# Shaping an antibody Fv against a SAP domain-containing protein

The target is a SAP domain-containing protein from Chloroflexota (residues unprefixed): MDFEEFLQHFRSDDLSYALKSLELPTTGNKPDRVSRLVDLEKNGTEVKQILRAFRVDDVKRAAKSVGLI

The starting Fv (chains H: and L:, each numbered sequentially): VH: QVQLQQSAAELARPGASVKMSCKASGYTFTGYFMHWVKQRPGQGLEWIGYIDPDDGDTEYNQNFKDKTTLTADKSSSTAYMQLNSLTSEDSAVYYCARTGTTAGFAYWGQGTLVTVSA VL: DIVLTQSPASLAVSLGQRATISCRASESLDSHIFAFLNWFQQTPGQPPKLLIYGTSNLASGVPARFSGSGSGTDFSLNIHPMEEDDTAMYFCQQIDLVTVTFGGGTKLEIK

Here is the predicted structure of the unmutated complex.
């Protein structure tokens, strides 16, 4: 499972929260928000570091949704 | 402001069950898990488990799996923990707790004391 | 599950001196995608209070004399200078995607 696919398992509000924490634009719909976080990874930010911008429970919820836990 | 208000102390006999509550306010109840923690007098903290109030999904510490049942009521913003088959080992303060905006349990209820005596 | 071992179990420190409390994890937290090491203070009759989250970040309202550090399996909480109000129990906590664990606690007193 790639990072973009994992991000689809977050709610759009969760993505907005993470973007705000990263000081990135929160505007647009869910695809726009996912795209910004994917661009951050493609530009060299580690997945671990991006996930730390989310609330802990948001990441746990997404991980359960994909079957990782 | 986030508040977690827990139900009053319980006095119970061995073999009984008790059900305590944790009423949440000041945030979107379904947006965060509710965790429960046990502390025996003068002792350390034990994580019991959590419930996702949004869909009722739960996760339990293996040591509490057969002892506890976690539920939540969205309409009243209240989480519940039931303890079954009480023994003296269950005498403790039980806390509900929520994570902050980052890691860590930033918000705690005041605790519910359970005393189990014959 | 990750086991957290705190040391010492009890510590007495003179006012103005440095208190250091250790927390050792049974496996490296660096190998986890999503794991955090936190510290709590607890005074008698009260719930725990979050002091440090994510190894070294001060929680809101916590004085700068508290600091956290560490990586891998070894983490510490430092209090410098020690003040009267710091007499309490201290707990480390690990949160990952699956579980939450607490250290056994350290009682800190004024010498």
């Amino acid at each position: 499972m790639d990072f973009e696919e994992f991000l689809q398992h977050f709610r759009s509000d969760d993505l907005s929260y993470a973007l705000k924490s990263l000081e990135l634009p929160t505007t647009g719909n869910k695809p726009d928000r996912v795209s910004r976080l994917v661009d951050l990874e493609k530009n060299g930010t580690e997945v671990k570091q991006i996930l730390r911008a989310f609330r802990v429970d948001d990441v746990k919820r997404a991980a359960k949704s994909v079957g990782l836990i | 402001q986030v508040q977690l208000q827990q139900s009053a102390a319980e006095l119970a006999r061995p073999g009984a069950s008790v059900k305590m509550s944790c009423k949440a306010s000041g945030y979107t109840f379904t947006g965060y898990f509710m965790h429960w923690v046990k502390q025996r007098p003068g002792q350390g903290l034990e994580w019991i488990g959590y419930i996702d109030p949004d869909d009722g999904d739960t996760e339990y510490n293996q040591n509490f799996k057969d002892k506890t049942t976690l539920t939540a009521d969205k309409s009243s913003s209240t989480a519940y923990m039931q303890l079954n088959s009480l023994t003296s080992e269950d005498s403790a303060v039980y806390y509900c707790a929520r994570t902050g905006t980052t890691a860590g349990f930033a918000y705690w209820g005041q605790g519910t004391l359970v005393t189990v005596s014959a | 599950d990750i086991v957290l071992t705190q040391s010492p179990a009890s510590l007495a420190v003179s006012l103005g001196q440095r208190a250091t409390i250790s927390c050792r994890a049974s496996e490296s937290l660096d190998s986890h995608i999503f794991a955090f090491l936190n510290w709590f203070q607890q005074t008698p009759g009260q719930p725990p209070k979050l002091l440090i989250y994510g190894t070294s970040n001060l929680a809101s309202g916590v004085p700068a004399r508290f600091s956290g550090s560490g990586s891998g399996t070894d983490f510490s909480l430092n209090i410098h200078p020690m003040e009267e109000d710091d007499t309490a129990m201290y707990f480390c906590q690990q949160i990952d995607l699956v579980t939450v664990t607490f250290g056994g606690g350290t009682k800190l007193e004024i010498k």

All structures and effects described here come from computation, not from experiment.

## The light-chain and heavy-chain loops

Step 1 makes L:I33D and L:A35S in CDR-L1, and predicted affinity stays about level. L:Asp33 forms a salt bridge with Lys48, which the isoleucine only grazed. However, backbone hydrogen bonds disappear from L:Asp30 and L:His32 to Lys48 and from position L:35 to Arg52. The gain and losses may cancel, and the starting design remains the reference.

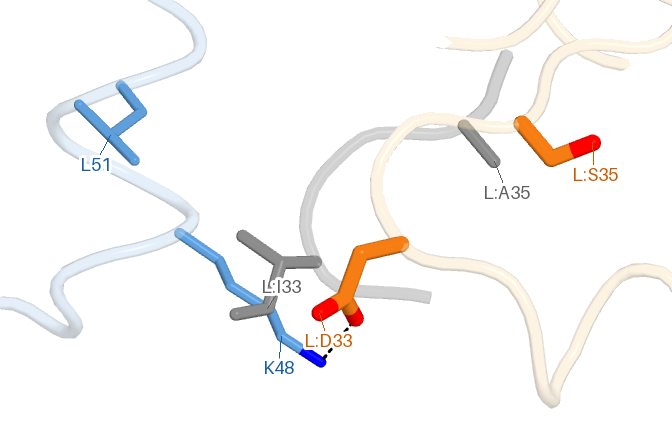
L:I33D and L:A35S near Lys48 and Leu51, with old side chains in gray, new ones in orange and target residues in blue. Throughout, dashed lines are the polar contacts of just the one model drawn; only those that persist from model to model count as bonds in the text.

Step 2 combines H:Y32P, H:Y50I and H:T101I, one in each heavy-chain CDR. The modelled interaction is about as strong as before. The tyrosines' hydrogen bonds to Arg55 and Lys64 go, as do several CDR-L1 bonds. In apparent compensation, H:Ile50 rests against Lys60 and H:Glu59 pairs with its charge, while H:Ile101 keeps a backbone bond to Tyr17. The reference stands.

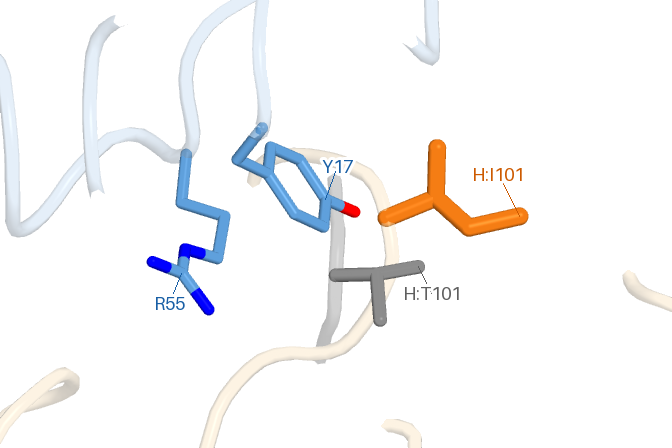
H:T101I with Tyr17 and Arg55.

With H:F33K, H:T58P and L:F34L, step 3 is predicted to bind far worse and is dropped. No reliable complex emerges, so there are no new contacts to inspect. The H:Phe33 ring lay against Asp57, Lys60 and Arg61, and a lysine there could be repelled by the basic pair. Proline might also distort CDR-H2.

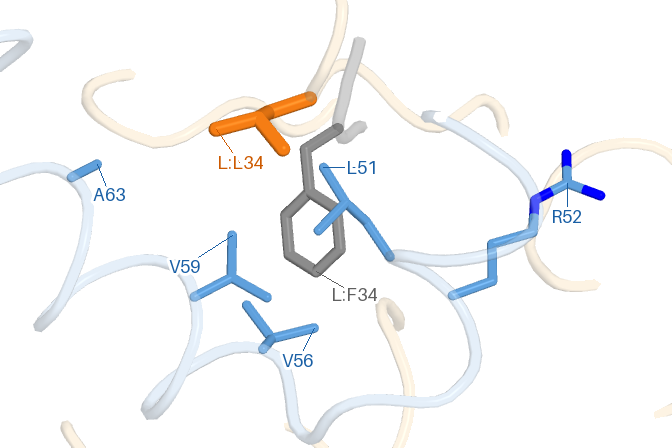
L:F34L among Leu51, Arg52, Val56, Val59 and Ala63.

Step 4 joins L:F34L to L:F36Y and H:A103S. Predicted affinity rises sharply, making this the new reference. L:Leu34 retains the phenylalanine's packing against Leu51, Arg52 and Val59 but releases Val56, which L:Tyr36 now covers along with Arg52. H:Ser103 makes little contact, though nearby H:Thr102 gains a backbone bond with Val56, and H:His35 bonds to Asp57. A better fit around Val56 is plausible, but no single change can be credited. Evidently L:Leu34 can be accommodated, which points to the heavy-chain changes as the trouble in step 3.

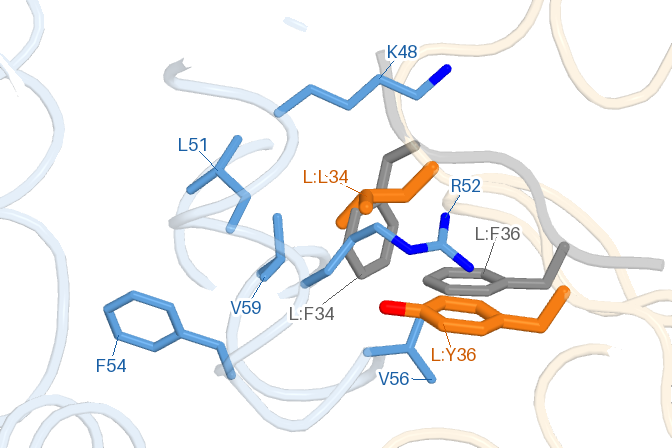
L:F34L and L:F36Y with Lys48, Leu51, Arg52, Phe54, Val56 and Val59.

## Around Arg61 and Lys64

Step 5 introduces H:F33I and H:D54R, with little effect on predicted affinity, so neither is kept. H:Ile33 still packs against Asp57 and Lys60 but no longer against Arg61. H:Arg54 trades a salt bridge with Arg11 for packing against Arg11 and Arg61, despite their like charge. New backbone bonds from H:Thr30 and H:Gly31 to Arg61 may offset the cost.

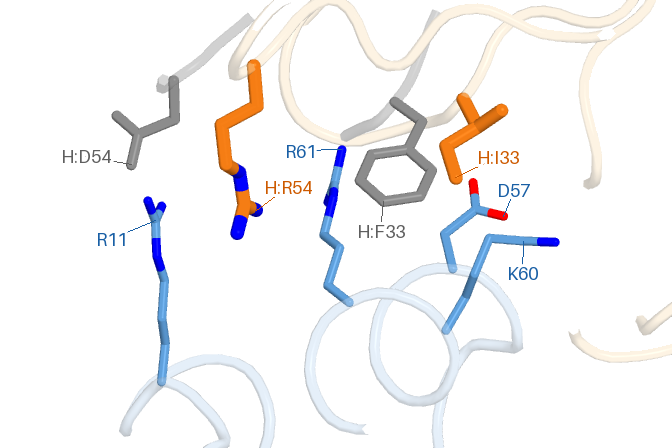
H:F33I and H:D54R beside Arg11, Asp57, Lys60 and Arg61.

In step 6, H:Y50H, H:T58S and L:L97Q weaken the modelled interaction and are discarded. H:His50 hydrogen-bonds to Lys60 where the tyrosine reached Lys64, and position H:58 loses its backbone bond to Lys64 too. In CDR-L3, L:Gln97 keeps the leucine's contacts with Val59 and Lys60, although a polar amide probably suits the valine less well.

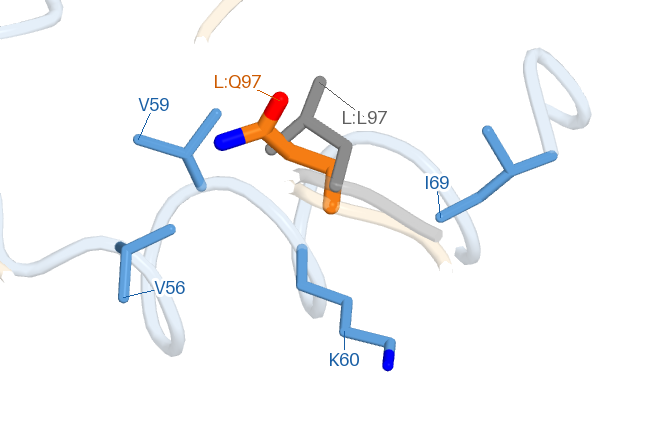
L:L97Q with Val56, Val59, Lys60 and Ile69.

## Aromatic and aliphatic contacts

Step 7, pairing H:Y32W with L:Y36G, is far inferior by the score and leaves the reference in place. H:Trp32 still lies against Arg55, without the tyrosine's hydrogen bond. Glycine at L:36 removes the ring that covered Arg52 and Val56. That loss is the likelier cause, since even proline at H:32 was tolerated in step 2.

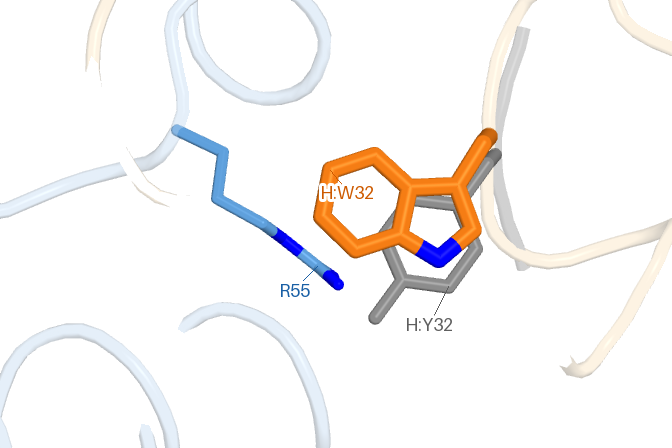
H:Y32W beside Arg55.

Step 8 applies H:F33I, H:Y50L and L:L97F. Predicted affinity falls steeply, the model finds no dependable binding position, and the changes are set aside. H:Ile33 and a nonpolar residue at H:50 each appeared earlier without net harm. Crowding of Val59 and Lys60 by L:Phe97 is therefore a candidate, as is losing both heavy-chain rings together.

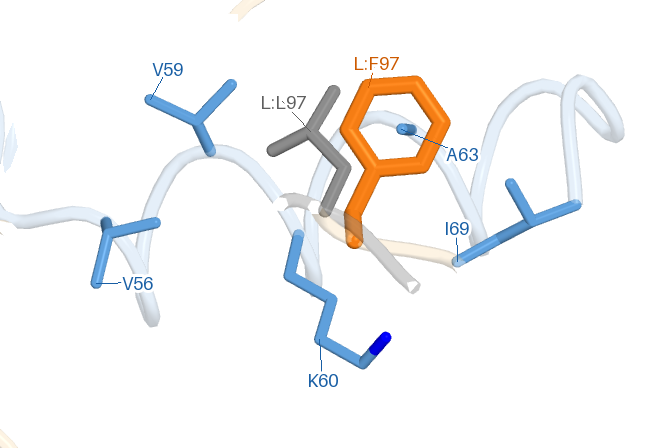
L:L97F with Val56, Val59, Lys60, Ala63 and Ile69.

## Charges and backbone contacts

The step 9 variant carries H:G31D, H:D57A and L:I33V, and it is predicted to bind worse. H:Asp31 gains a salt bridge to Arg11 that glycine could not make, while H:Ala57 gives up the one to Lys64. L:Val33 merely brushes Leu51. The Lys64 pairing may be worth more than the new one, and the reference is unchanged.

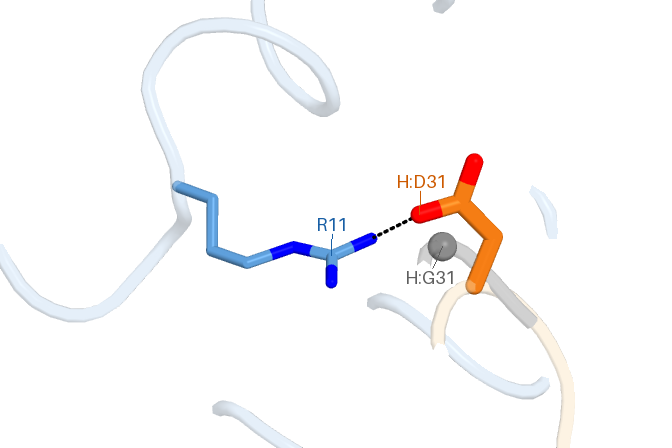
H:G31D beside Arg11.

Step 10 tests H:G31E, H:F33D and L:L97A. The modelled interaction becomes much weaker, with no trustworthy arrangement of the complex, and the variant is rejected. Acids might seem suited to this basic surface, but H:Asp33 would sit beside the target's own Asp57. The ring at H:33 and the leucine that met Val59 and Lys60 are also gone.

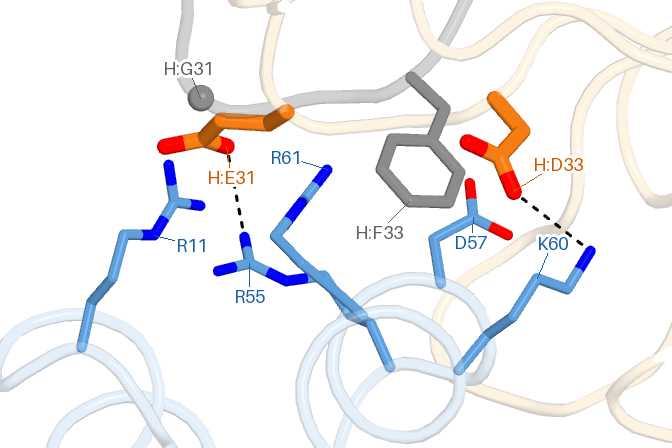
H:F33D and H:G31E with Arg11, Arg55, Asp57, Lys60 and Arg61.

Step 11 brings together H:D54R, H:T101G and L:I33L. The variant is predicted to bind better and becomes the reference. Where threonine only skimmed Tyr17 and Arg55, H:Gly101 forms a backbone-to-backbone hydrogen bond with Val56, perhaps because glycine lets CDR-H3 bend closer. L:Leu33 turns a glancing contact with Leu51 into nonpolar packing, and L:Leu97 regains contact with Ile69. H:Arg54 again lies against Arg11 and Arg61. Given the like charges and the level result of step 5, it may simply be tolerated.

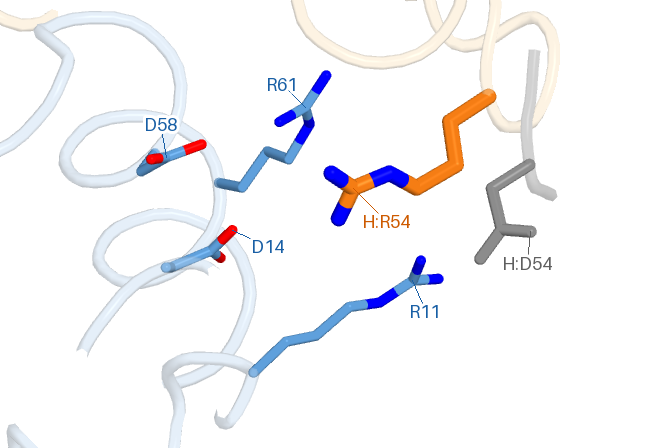
H:D54R with Arg11, Asp14, Asp58 and Arg61.

Step 12 makes H:D52N, H:D57N and L:V98I, and predicted affinity drops heavily, so none is retained. No credible complex is obtained. Asparagine preserves the shape of aspartate but not its charge, so the salt bridges from H:Asp52 to Arg61 and H:Asp57 to Lys64 cannot form. This seems more serious than enlarging L:Val98 beside Ile69, though the effects are not separated.

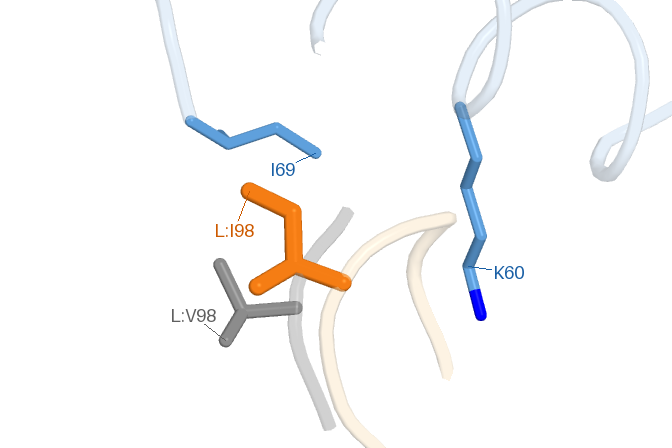
L:V98I near Lys60 and Ile69, laid onto the reference's pose.

## CDR-H3 and CDR-L1 near Arg52

With H:T102N and H:S103T in step 13, the modelled interaction gets stronger, and the reference takes both changes. H:Asn102 exchanges packing against Ala53 for light contact with Tyr17, Ser21 and the stretch from Arg52 to Val56. H:Thr103 just reaches Val56. These contacts explain little, and the benefit may be indirect: L:Leu34 now packs against Val56, and L:Tyr36 hydrogen-bonds to the Arg52 backbone.

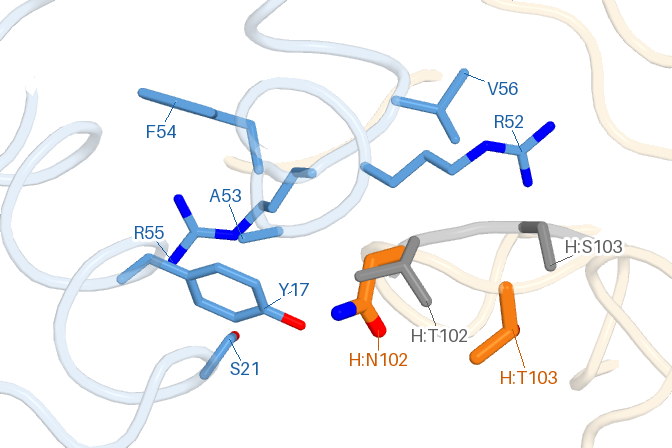
H:T102N and H:S103T with Tyr17, Ser21 and residues Arg52 through Val56.

Step 14 combines H:G101D, L:A35T and L:Y36I. It is predicted to bind much worse and is not adopted. H:Asp101 keeps the Val56 bond and adds both a salt bridge to Arg55 and a hydrogen bond to Tyr17. Yet L:Thr35 and L:Ile36 lose their hydrogen bonds to Arg52, and L:Leu34 slips away from Arg52 and Val56. As in step 7, removing the L:36 ring accompanies a large decline, which suggests that this packing outweighs the added polar contacts.

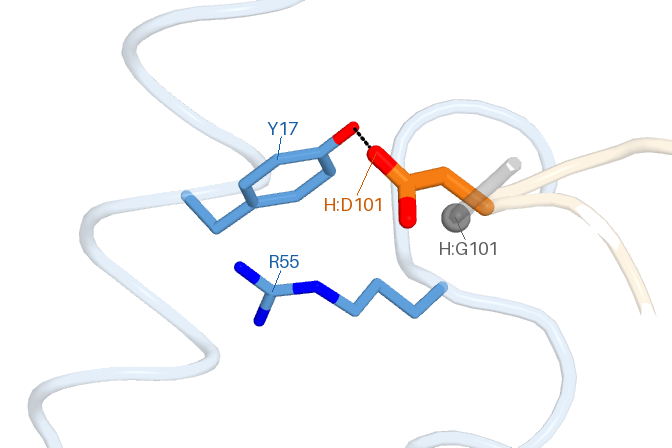
H:G101D beside Tyr17 and Arg55.

In step 15, L:A35S and L:T55A leave predicted affinity essentially unchanged, and the reference holds. L:Ser35 keeps the backbone bond to Arg52, although L:Tyr36 loses its packing there. Position L:55, in CDR-L2, has no lasting target contact as threonine or alanine.

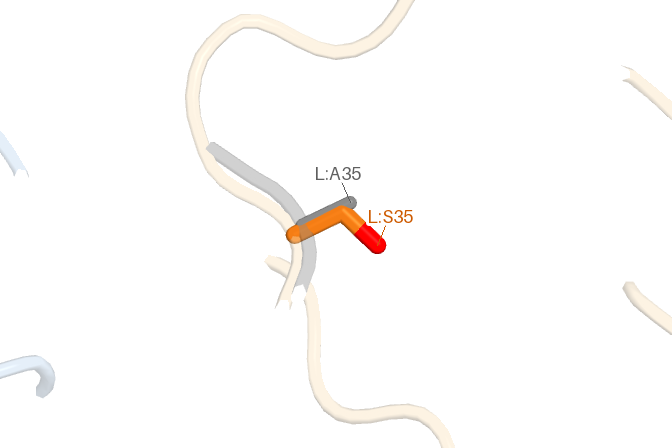
L:A35S, with no target residue close enough to be drawn.

## What the target asks of a binder

The best design is that of step 13, which is predicted to bind far better than the start: VH: QVQLQQSAAELARPGASVKMSCKASGYTFTGYFMHWVKQRPGQGLEWIGYIDPRDGDTEYNQNFKDKTTLTADKSSSTAYMQLNSLTSEDSAVYYCARTGGNTGFAYWGQGTLVTVSA VL: DIVLTQSPASLAVSLGQRATISCRASESLDSHLLAYLNWFQQTPGQPPKLLIYGTSNLASGVPARFSGSGSGTDFSLNIHPMEEDDTAMYFCQQIDLVTVTFGGGTKLEIK

It carries H:D54R, H:T101G, H:T102N, H:A103T, L:I33L, L:F34L and L:F36Y, and its interface is modelled with confidence.

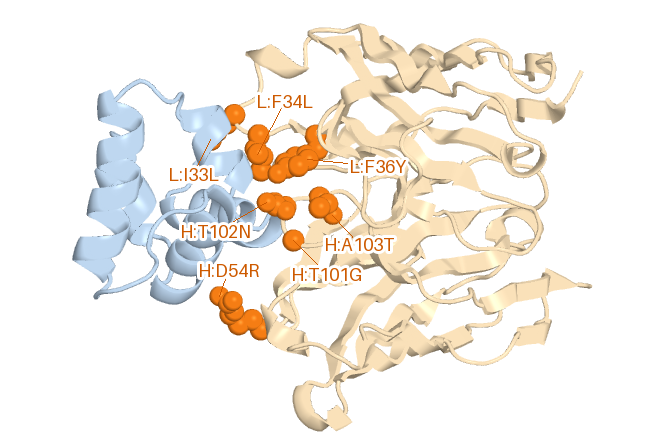
The final complex, with the target in pale blue, the binder in pale orange and side chains that differ from the start as orange spheres.

The predictions favor nonpolar cover over Leu51, Val56, Val59 and Ile69, supplied by leucines at L:33, L:34 and L:97 and valine at L:98. They favor an aromatic ring at L:36, where tyrosine both packs against Arg52 and bonds to its backbone. Small residues suit L:35, and glycine at H:101 suits a backbone contact with Val56.

On the basic side, the predictions favor H:Asp52 facing Arg61, H:Asp57 and H:Glu59 facing Lys64, and a hydrophobic side chain at H:33 against Asp57 and Lys60. Because changes came in groups, these assignments remain inferences. The patterns to avoid are a charge at H:33, neutralizing the acids at H:52 and H:57, removing the L:36 ring, and replacing L:Leu97 with a polar, tiny or bulky residue. A new salt bridge is not enough to raise predicted affinity when established contacts are lost alongside it.